The target is the ribosomal silencing factor RsfS from Spirochaetota.

Target sequence: MEKLISDLVSLINEKSGENLKVYDVSEITTITKFVFIVTANSNIHAQSLTKYVTDALLENNYGQYLMSKNVETNNPWILVDASDIIFHIFEAESREFYNLEKLYIRGTCLV

Starting nanobody, numbered sequentially: QVKLQESGGGLVQPGESLTLSCAVSVRTSSIYALGWYRQAPGKQREMVASILDSGNTKYLDSVKGRFTVSRDNTKNTVKLQMNSLKPEDTAIYYCNAYDVTPGRAAAYWGQGTQVTVSS

Structure prediction before any mutation:
């Protein structure tokens, strides 16, 4: 798990994800352990980040945990649920409005 | 798991009003964000209005002042009041829900309801 999280952080940064936050929420819930929140600079960039993240999960044998089956590509908020790991990929204006960080403030911010 | 059913679409004249309604199959008090998207033929789907569990709202700039989104957690519905309708509002309107509950986090979409404003 720790290596996978580190690899995902590196991947997202390498692919120009902006303002990446990663929360350890294992003390808040027993189902999900990590939540990633990242900003994309366009919808095309958001779709690309989604593909990189889902491909990385598949390559690390997390394919059986991918629960988001119908990711809408024309969407300012893309949500990927991999059970232990959740990703929120936002266009910038939507990230500010939805303010999901408030839900995870009681967790530990790793990035 | 969450089912969304839109209603209230139809054909109207410019300047008229419509109310869209969306029935949600779970308690909407547990849903972080509810809202409405639309898609006109040959165009990308766009967010029209969104409402959070806090009551905070966001609107597409071109509909601000004309459209109002509301949620009723006692009836498990989200509504879009559309006033002063224009031909450019013609689209299929989709109800949307974001559930951020751990273990069932997902975005959900309805089948859509057609709104046509005659030119």
């Amino acid at each position: 798990m720790e290596k996978l999280i580190s690899d995902l952080v590196s991947l997202i940064n390498e692919k120009s994800g902006e303002n990446l936050k990663v929360y350890d929420v294992s003390e808040i819930t027993t189902i999900t352990k990590f939540v990633f929140i990242v900003t994309a600079n366009s919808n095309i960039h958001a779709q690309s980040l989604t593909k990189y993240v889902t491909d990385a999960l598949l390559e690390n044998n997390y394919g059986q945990y991918l629960m988001s089956k119908n990711v809408e590509t024309n969407n300012p908020w893309i949500l990927v649920d991999a059970s232990d790991i959740i990703f929120h990929i936002f266009e910038a204006e939507s990230r500010e409005f939805y303010n999901l960080e408030k839900l995870y403030i009681r967790g530990t911010c790793l990035v | 798991q969450v089912k969304l059913q839109e209603s209230g679409g139809g054909l109207v004249q410019p300047g008229e009003s419509l109310t869209l309604s969306c029935a949600v199959s779970v308690r909407t008090s547990s849903i972080y964000a509810l809202g409405w998207y639309r898609q006109a033929p040959g165009k990308q789907r766009e967010m029209v209005a969104s409402i959070l569990d806090s009551g905070n709202t966001k609107y597409l700039d071109s509909v601000k002042g004309r459209f109002t989104v509301s949620r009723d957690n006692t009836k498990n519905t989200v509504k879009l009041q559309m006033n002063s309708l224009k031909p450019e509002d013609t689209a299929i309107y989709y109800c949307n829900a974001y559930d951020v509950t751990p273990g069932r986090a997902a975005a959900y979409w309805g089948q859509g309801t057609q709104v046509t404003v005659s030119s």

All structures and binding outcomes here are computed predictions, not measurements.

Problem: What do Y98R, P102R and G103E do to the starting nanobody? Its Tyr98 hydrogen-bonds to target Asn75 and the Trp77 backbone and lies against Trp77 and Leu79. Pro102 meets target Thr29, and Gly103 grazes Ile31 and Thr32.

Solution: Computed binding goes down, so the starting design remains the parent. Arg98 keeps the hydrogen bonds but loses target Leu79, while Arg102 and Glu103 only brush Ile31. Lost nonpolar contact may outweigh a new salt bridge from binder Arg104 to target Asp81.

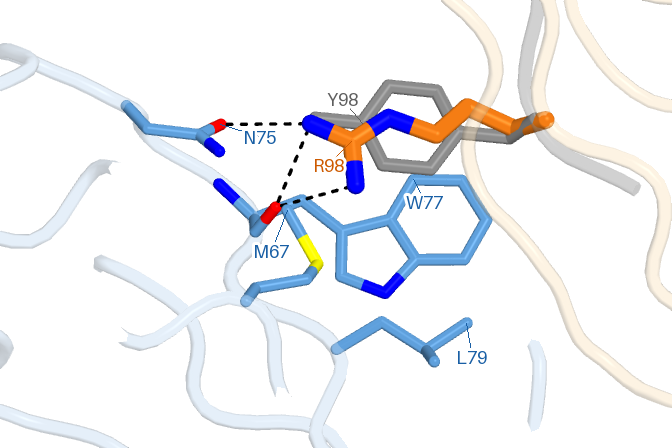
Y98R near target Asn75, Trp77 and Leu79, with the old side chain gray, the new one orange and target residues blue. Only one of the repeated predictions is pictured each time, with dashes for its possible hydrogen bonds; the text goes by what most predictions agree on, which may be fewer bonds.

Problem: How do N56S, K58T and Y98L fare? Binder Asn56 skims target Phe97, Lys58 rests on it, and Tyr98 contacts target Asn75, Trp77 and Leu79.

Solution: The variant is far inferior by the score and has no reliable placement. Leucine lacks tyrosine's ring and hydroxyl, a possible cause, though the edits are not separated.

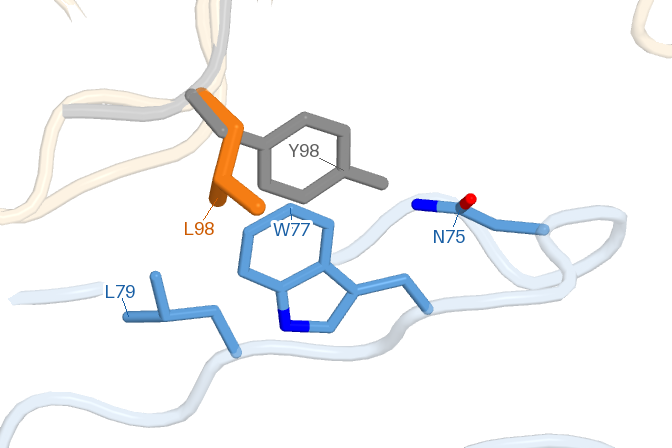
Y98L overlaid on the parent's pose, with target Asn75, Trp77 and Leu79.

Problem: What follows from A106S, where the binder's alanine lightly touches target Leu79?

Solution: The modelled interaction gets stronger, making this the parent. Ser106 also approaches target Asp81, a plausible neighbor for a hydroxyl, though no hydrogen bond appears. Binder Tyr32 gains one to the target's Asn99 backbone while Pro102 leaves Thr29, so the benefit may be indirect.

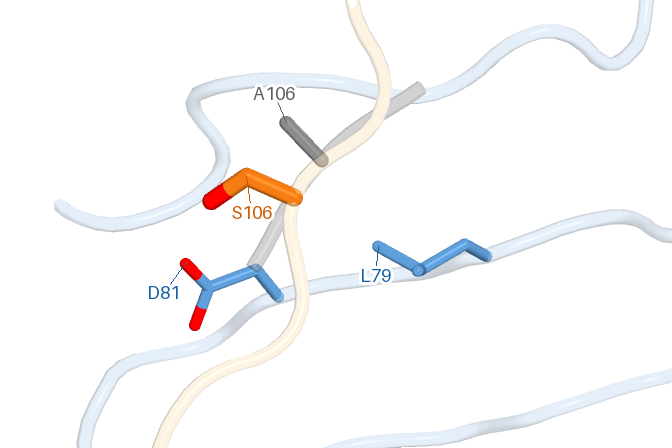
A106S beside target Leu79 and Asp81.

Problem: What does Y98R do alone? Binder Tyr98 now hydrogen-bonds to target Asn70 as well as Asn75 and the Trp77 backbone, and lies against Trp77 and Leu79.

Solution: Computed binding goes down sharply, and the model cannot settle on a pose. A flexible, charged side chain probably substitutes poorly for a ring on this partly nonpolar surface.

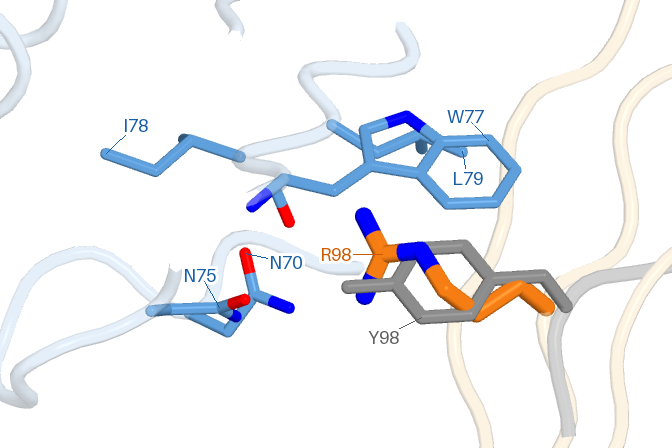
Y98R overlaid on the parent's pose, with target Asn70, Asn75, Trp77 and Leu79.

Problem: What about K58A, G103S and A107S? Binder Lys58 leans on target Phe97, Gly103 skirts Thr29, Ile31, Thr32 and Ile86, and Ala107 grazes Ser68 and Leu79.

Solution: The modelled interaction gets much weaker, with no trustworthy arrangement. Losing lysine's long chain or glycine's backbone freedom could each contribute.

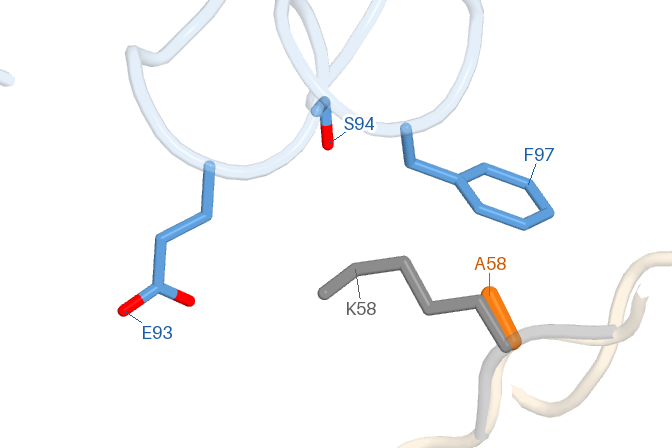
K58A overlaid on the parent's pose, with target Glu93, Ser94 and Phe97.

Problem: How do S50Y and V100F compare with the parent? Binder Ser50 touches and hydrogen-bonds to the target's Tyr98, and Val100 sits against target Trp77, His88 and Leu103.

Solution: By the score this variant is far inferior, and its docking is uncertain. Either new ring may crowd a space that a small residue already fills.

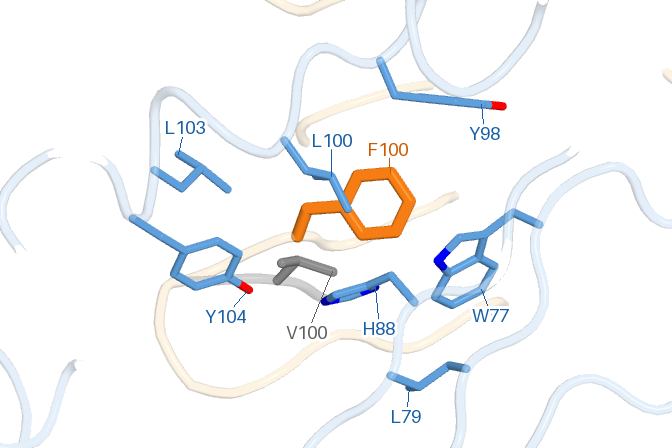
V100F among target Trp77, Leu79, His88, Leu100 and Leu103.

Problem: What comes of N56G and A107Q? Binder Asn56 brushes target Phe97, and Ala107 brushes Ser68 and Leu79.

Solution: Computed binding goes up, and both edits carry forward. Gly56 still only skims target Phe97, and Gln107 lightly meets Asn75 and Leu79. These faint contacts do not explain the gain.

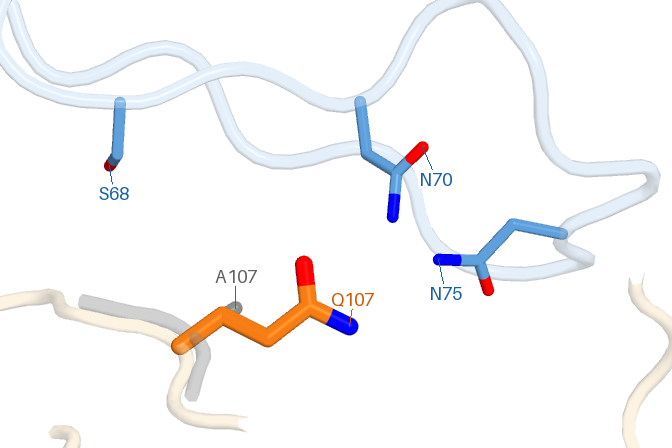
A107Q near target Ser68, Asn70 and Asn75.

Problem: What is the effect of P102V, A105N and Q107L? Binder Pro102 rests on target Ile28, Ala105 lies against Leu79 and Ile86, and Gln107 grazes Asn75 and Leu79.

Solution: The variant is superior by the score and becomes the parent. Val102 nestles among target Val25, Ile28 and Tyr104. Asn105 keeps alanine's contacts and adds a hydrogen bond to target His88, while Leu107 brushes Met67 and Leu79. Broader nonpolar contact and the new bond plausibly help, although binder Val100 loses target Leu103.

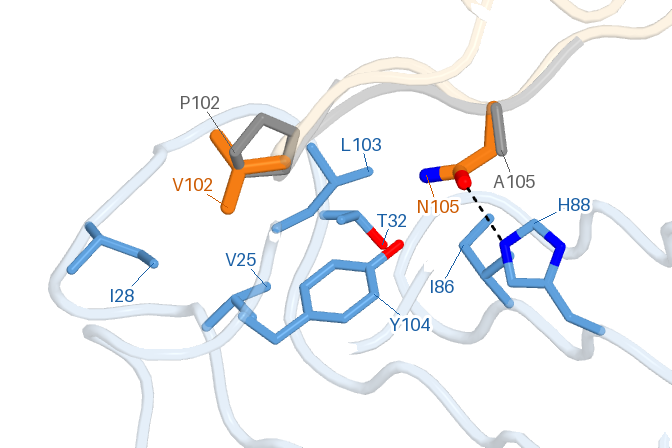
P102V and A105N with target Val25, Ile28, Ile86, His88 and Tyr104.

Problem: How do T57D, Y98F and L107F play out? Binder Thr57 skims target Phe97, Tyr98 hydrogen-bonds to Asn75 and the Trp77 backbone, and Leu107 grazes Met67 and Leu79.

Solution: The modelled interaction gets far weaker. Asp57 stays peripheral and Phe107 meets target Asn70, Trp77 and Leu79. Phe98 contacts target Trp77, Leu79, His88 and Leu100 without hydrogen bonds, while binder Val100 loses Trp77, His88 and Leu100. The ring may displace the valine once no hydroxyl holds it in place.

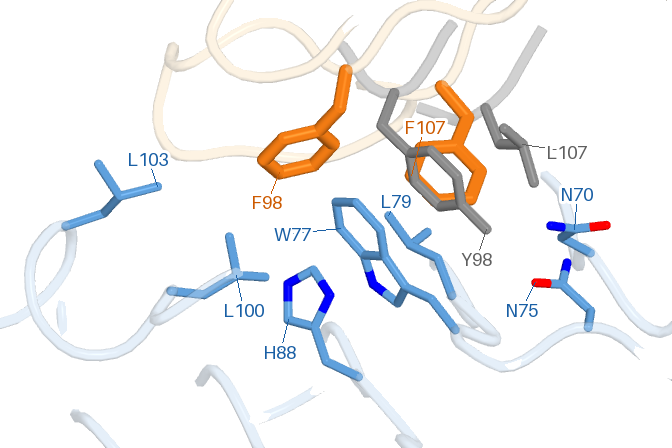
Y98F and L107F with target Asn70, Asn75, Trp77, Leu79 and His88.

Problem: What happens with A33Y, L52F and Y98K? Binder Ala33 and Leu52 touch the target's Tyr98, Leu52 also touches Phe97, and the binder's Tyr98 contacts target Asn75, Trp77 and Leu79.

Solution: Computed binding goes down steeply. Tyr33 and Phe52 reach target Pro76 but leave its Tyr98, which also loses its hydrogen bond to binder Ser50. Lys98 retains only target Trp77. The larger rings probably push the interface out of register.

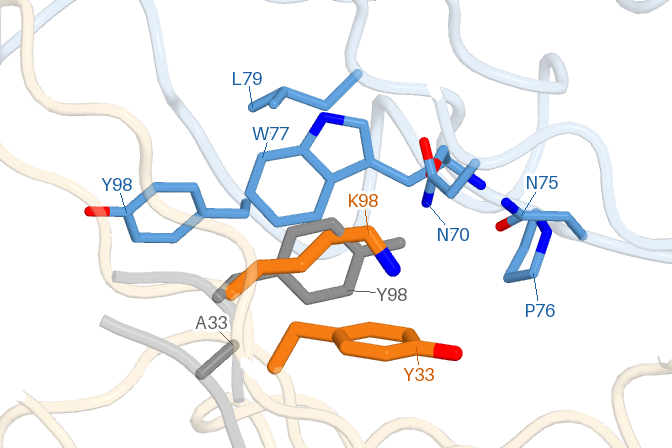
Y98K and A33Y with target Asn75, Pro76, Trp77 and Tyr98.

Problem: Where do S50F and L107I lead? Binder Ser50 hydrogen-bonds to the target's Tyr98, and Leu107 lightly touches Met67 and Leu79.

Solution: This variant is much inferior by the score. Phe50 makes no hydrogen bond and only grazes target Phe97 and Tyr98. Ile107 meets target Lys69, Asn70 and Leu79, but binder Val100 and Asn105 lose their hold on His88, suggesting that peripheral gains cannot replace central contacts.

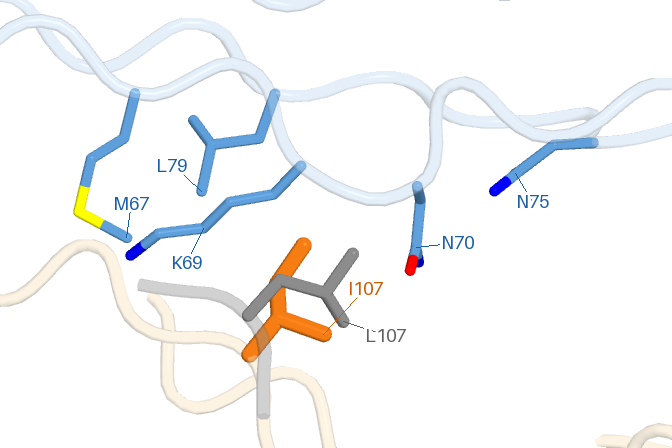
L107I near target Met67, Lys69, Asn70 and Leu79.

Problem: What results from K58I, Y98F and N105A? Binder Lys58 rests on target Phe97 and forms a salt bridge with Glu93, Tyr98 hydrogen-bonds to Asn75 and the Trp77 backbone, and Asn105 bonds to His88.

Solution: The modelled interaction weakens greatly and no dependable pose emerges. Each edit removes a polar group that had a partner, which is the likely cost.

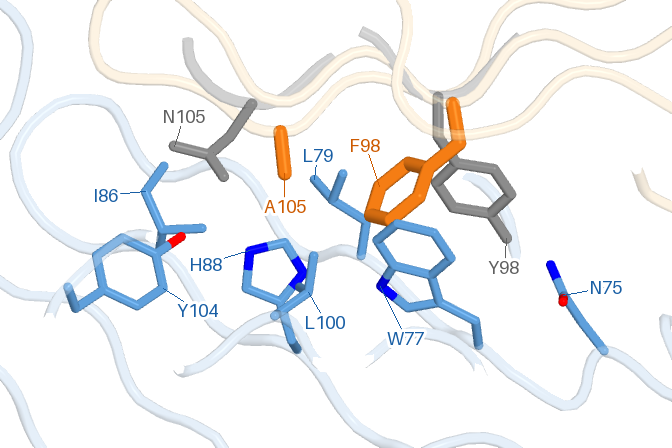
Y98F and N105A overlaid on the parent's pose, with target Asn75, Trp77, Ile86 and His88.

Problem: How does the parent respond to S50N, G103A and R104Y? Its Ser50 hydrogen-bonds to the target's Tyr98, Gly103 skirts Thr29, Ile31 and Thr32, and Arg104 brushes Ile31.

Solution: Computed binding falls a long way, and the placement is unreliable. Asparagine may be too long for serine's spot, but the loop edits could equally be responsible.

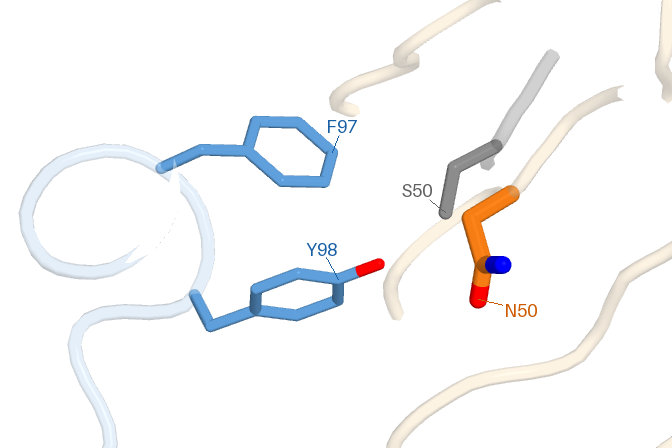
S50N beside target Phe97 and Tyr98.

Problem: What does G56S do, where the binder's glycine skims target Phe97?

Solution: Computed binding is about the same, and the parent keeps glycine. Ser56 sits more firmly against target Phe97, but that contact seems to count for little.

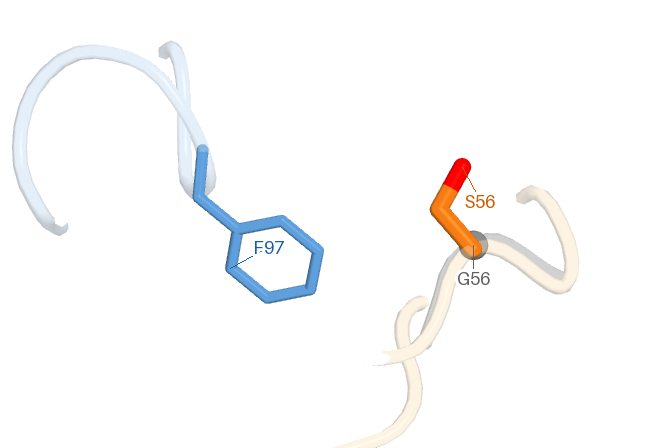
G56S beside target Phe97.

Problem: What do L52R and Y98R bring? Binder Leu52 lies against the target's Phe97 and Tyr98, and the binder's Tyr98 contacts target Asn75, Trp77 and Leu79.

Solution: The variant is far inferior by the score, with no credible pose. Y98R was costly alone in an earlier parent, so this says little about Arg52.

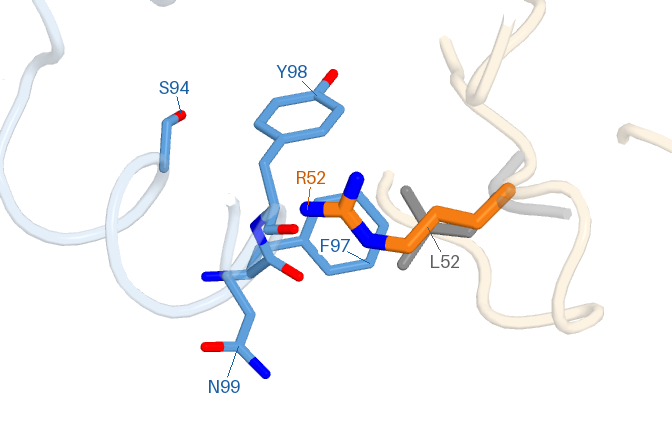
L52R overlaid on the parent's pose, with target Ser94, Phe97, Tyr98 and Asn99.

Problem: How do Y32R and L52N turn out? Binder Tyr32 hydrogen-bonds to the target's backbone at Tyr98 and Asn99 and lies along Leu100, Lys102 and Leu103. Leu52 covers target Phe97 and Tyr98.

Solution: The modelled interaction gets much weaker. Arg32 touches target Trp77, Leu100 and Leu103 but lacks the backbone bonds. Asn52 bonds to the target's Phe97 backbone yet leaves its Tyr98. Both polar replacements probably suit this largely nonpolar patch less well.

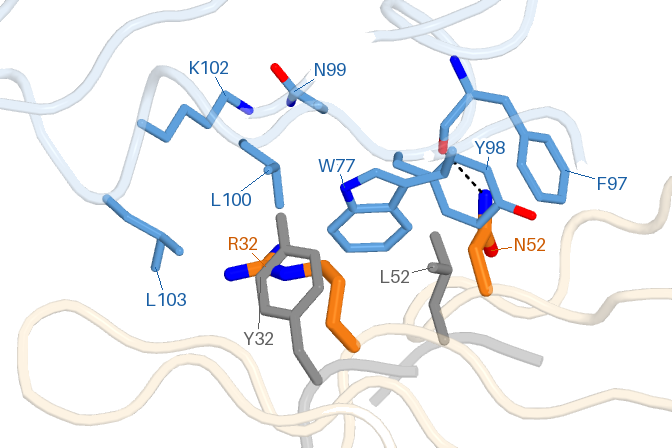
Y32R and L52N with target Trp77, Phe97, Tyr98, Leu100 and Leu103.

Problem: What about Y32K, G103Y and L107P? Binder Tyr32 bonds to the target's backbone at Tyr98 and Asn99, Gly103 skirts Thr29, Ile31 and Thr32, and Leu107 grazes Met67 and Leu79.

Solution: Computed binding goes down heavily, leaving the pose in doubt. Lysine cannot reproduce tyrosine's flat ring, and the other edits may distort CDR3.

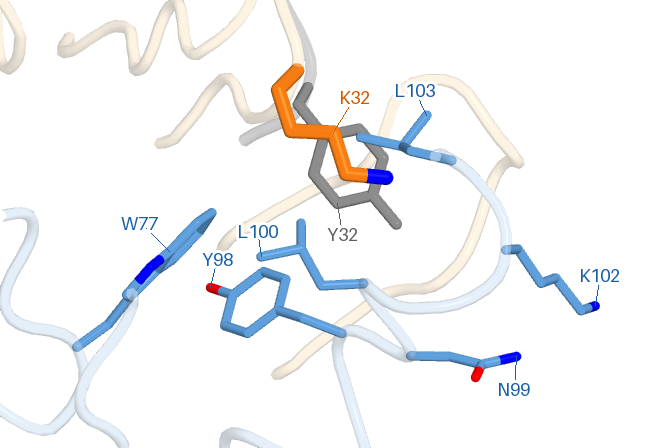
Y32K with target Tyr98, Asn99, Leu100, Lys102 and Leu103.

Problem: What follows from S50Y and G103I? Binder Ser50 hydrogen-bonds to the target's Tyr98, and Gly103 lightly meets Thr29, Ile31 and Thr32.

Solution: The score rates this variant far inferior. Tyr50 touches the target's Tyr98 without the hydrogen bond, and Ile103 stays marginal. Binder Tyr98 loses target Leu79, and Val100 loses His88 and Leu100, suggesting that the added bulk unseats CDR3.

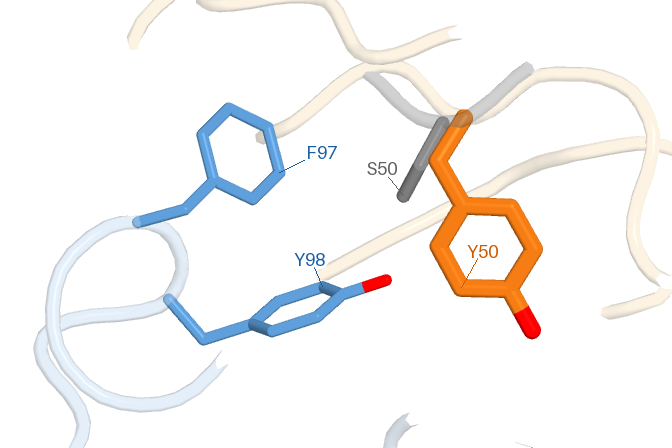
S50Y beside target Phe97 and Tyr98.

The best design carries N56G, P102V, A105N, A106S and A107L. It is far superior to the start by the score, and its interface is confidently predicted.

Final sequence: QVKLQESGGGLVQPGESLTLSCAVSVRTSSIYALGWYRQAPGKQREMVASILDSGGTKYLDSVKGRFTVSRDNTKNTVKLQMNSLKPEDTAIYYCNAYDVTVGRNSLYWGQGTQVTVSS

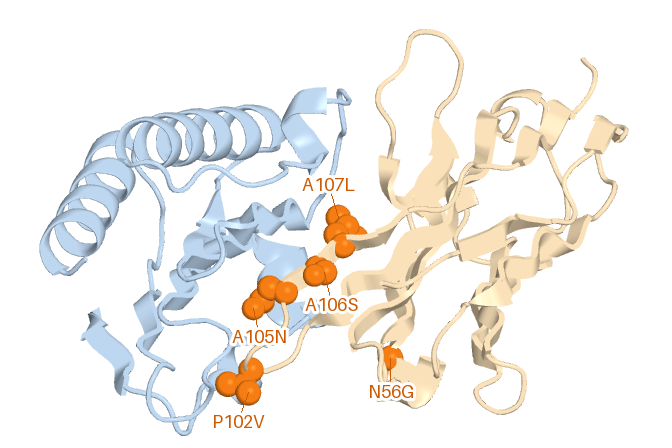
The final complex, with the target pale blue, the binder pale orange and side chains that differ from the start as orange spheres.

The predictions favor tyrosine at binder position 98, with its ring against target Trp77 and Leu79 and hydrogen bonds to Asn75 and the Trp77 backbone. They also favor binder Tyr32, which joins backbone hydrogen bonds to contact with target Leu100, Lys102 and Leu103. Around the target's Phe97 and Tyr98, the preferred binder residues are small Ala33, hydrogen-bonding Ser50, nonpolar Leu52, and Lys58, which also pairs with target Glu93.

In CDR3, the predictions favor compact nonpolar Val100 against target Trp77, His88 and Leu100, and Val102 against Val25, Ile28 and Tyr104. Asn105 supplies a hydrogen bond to target His88, and serine is preferred over alanine at binder position 106. Binder positions 56 and 107 appear more tolerant.

The predictions argue against replacing either tyrosine, adding bulk at binder positions 33, 50, 100 or 103, and putting polar groups at 52 or shortening Lys58. Apart from Y98R, these warnings come from combined edits, so each is less certain on its own.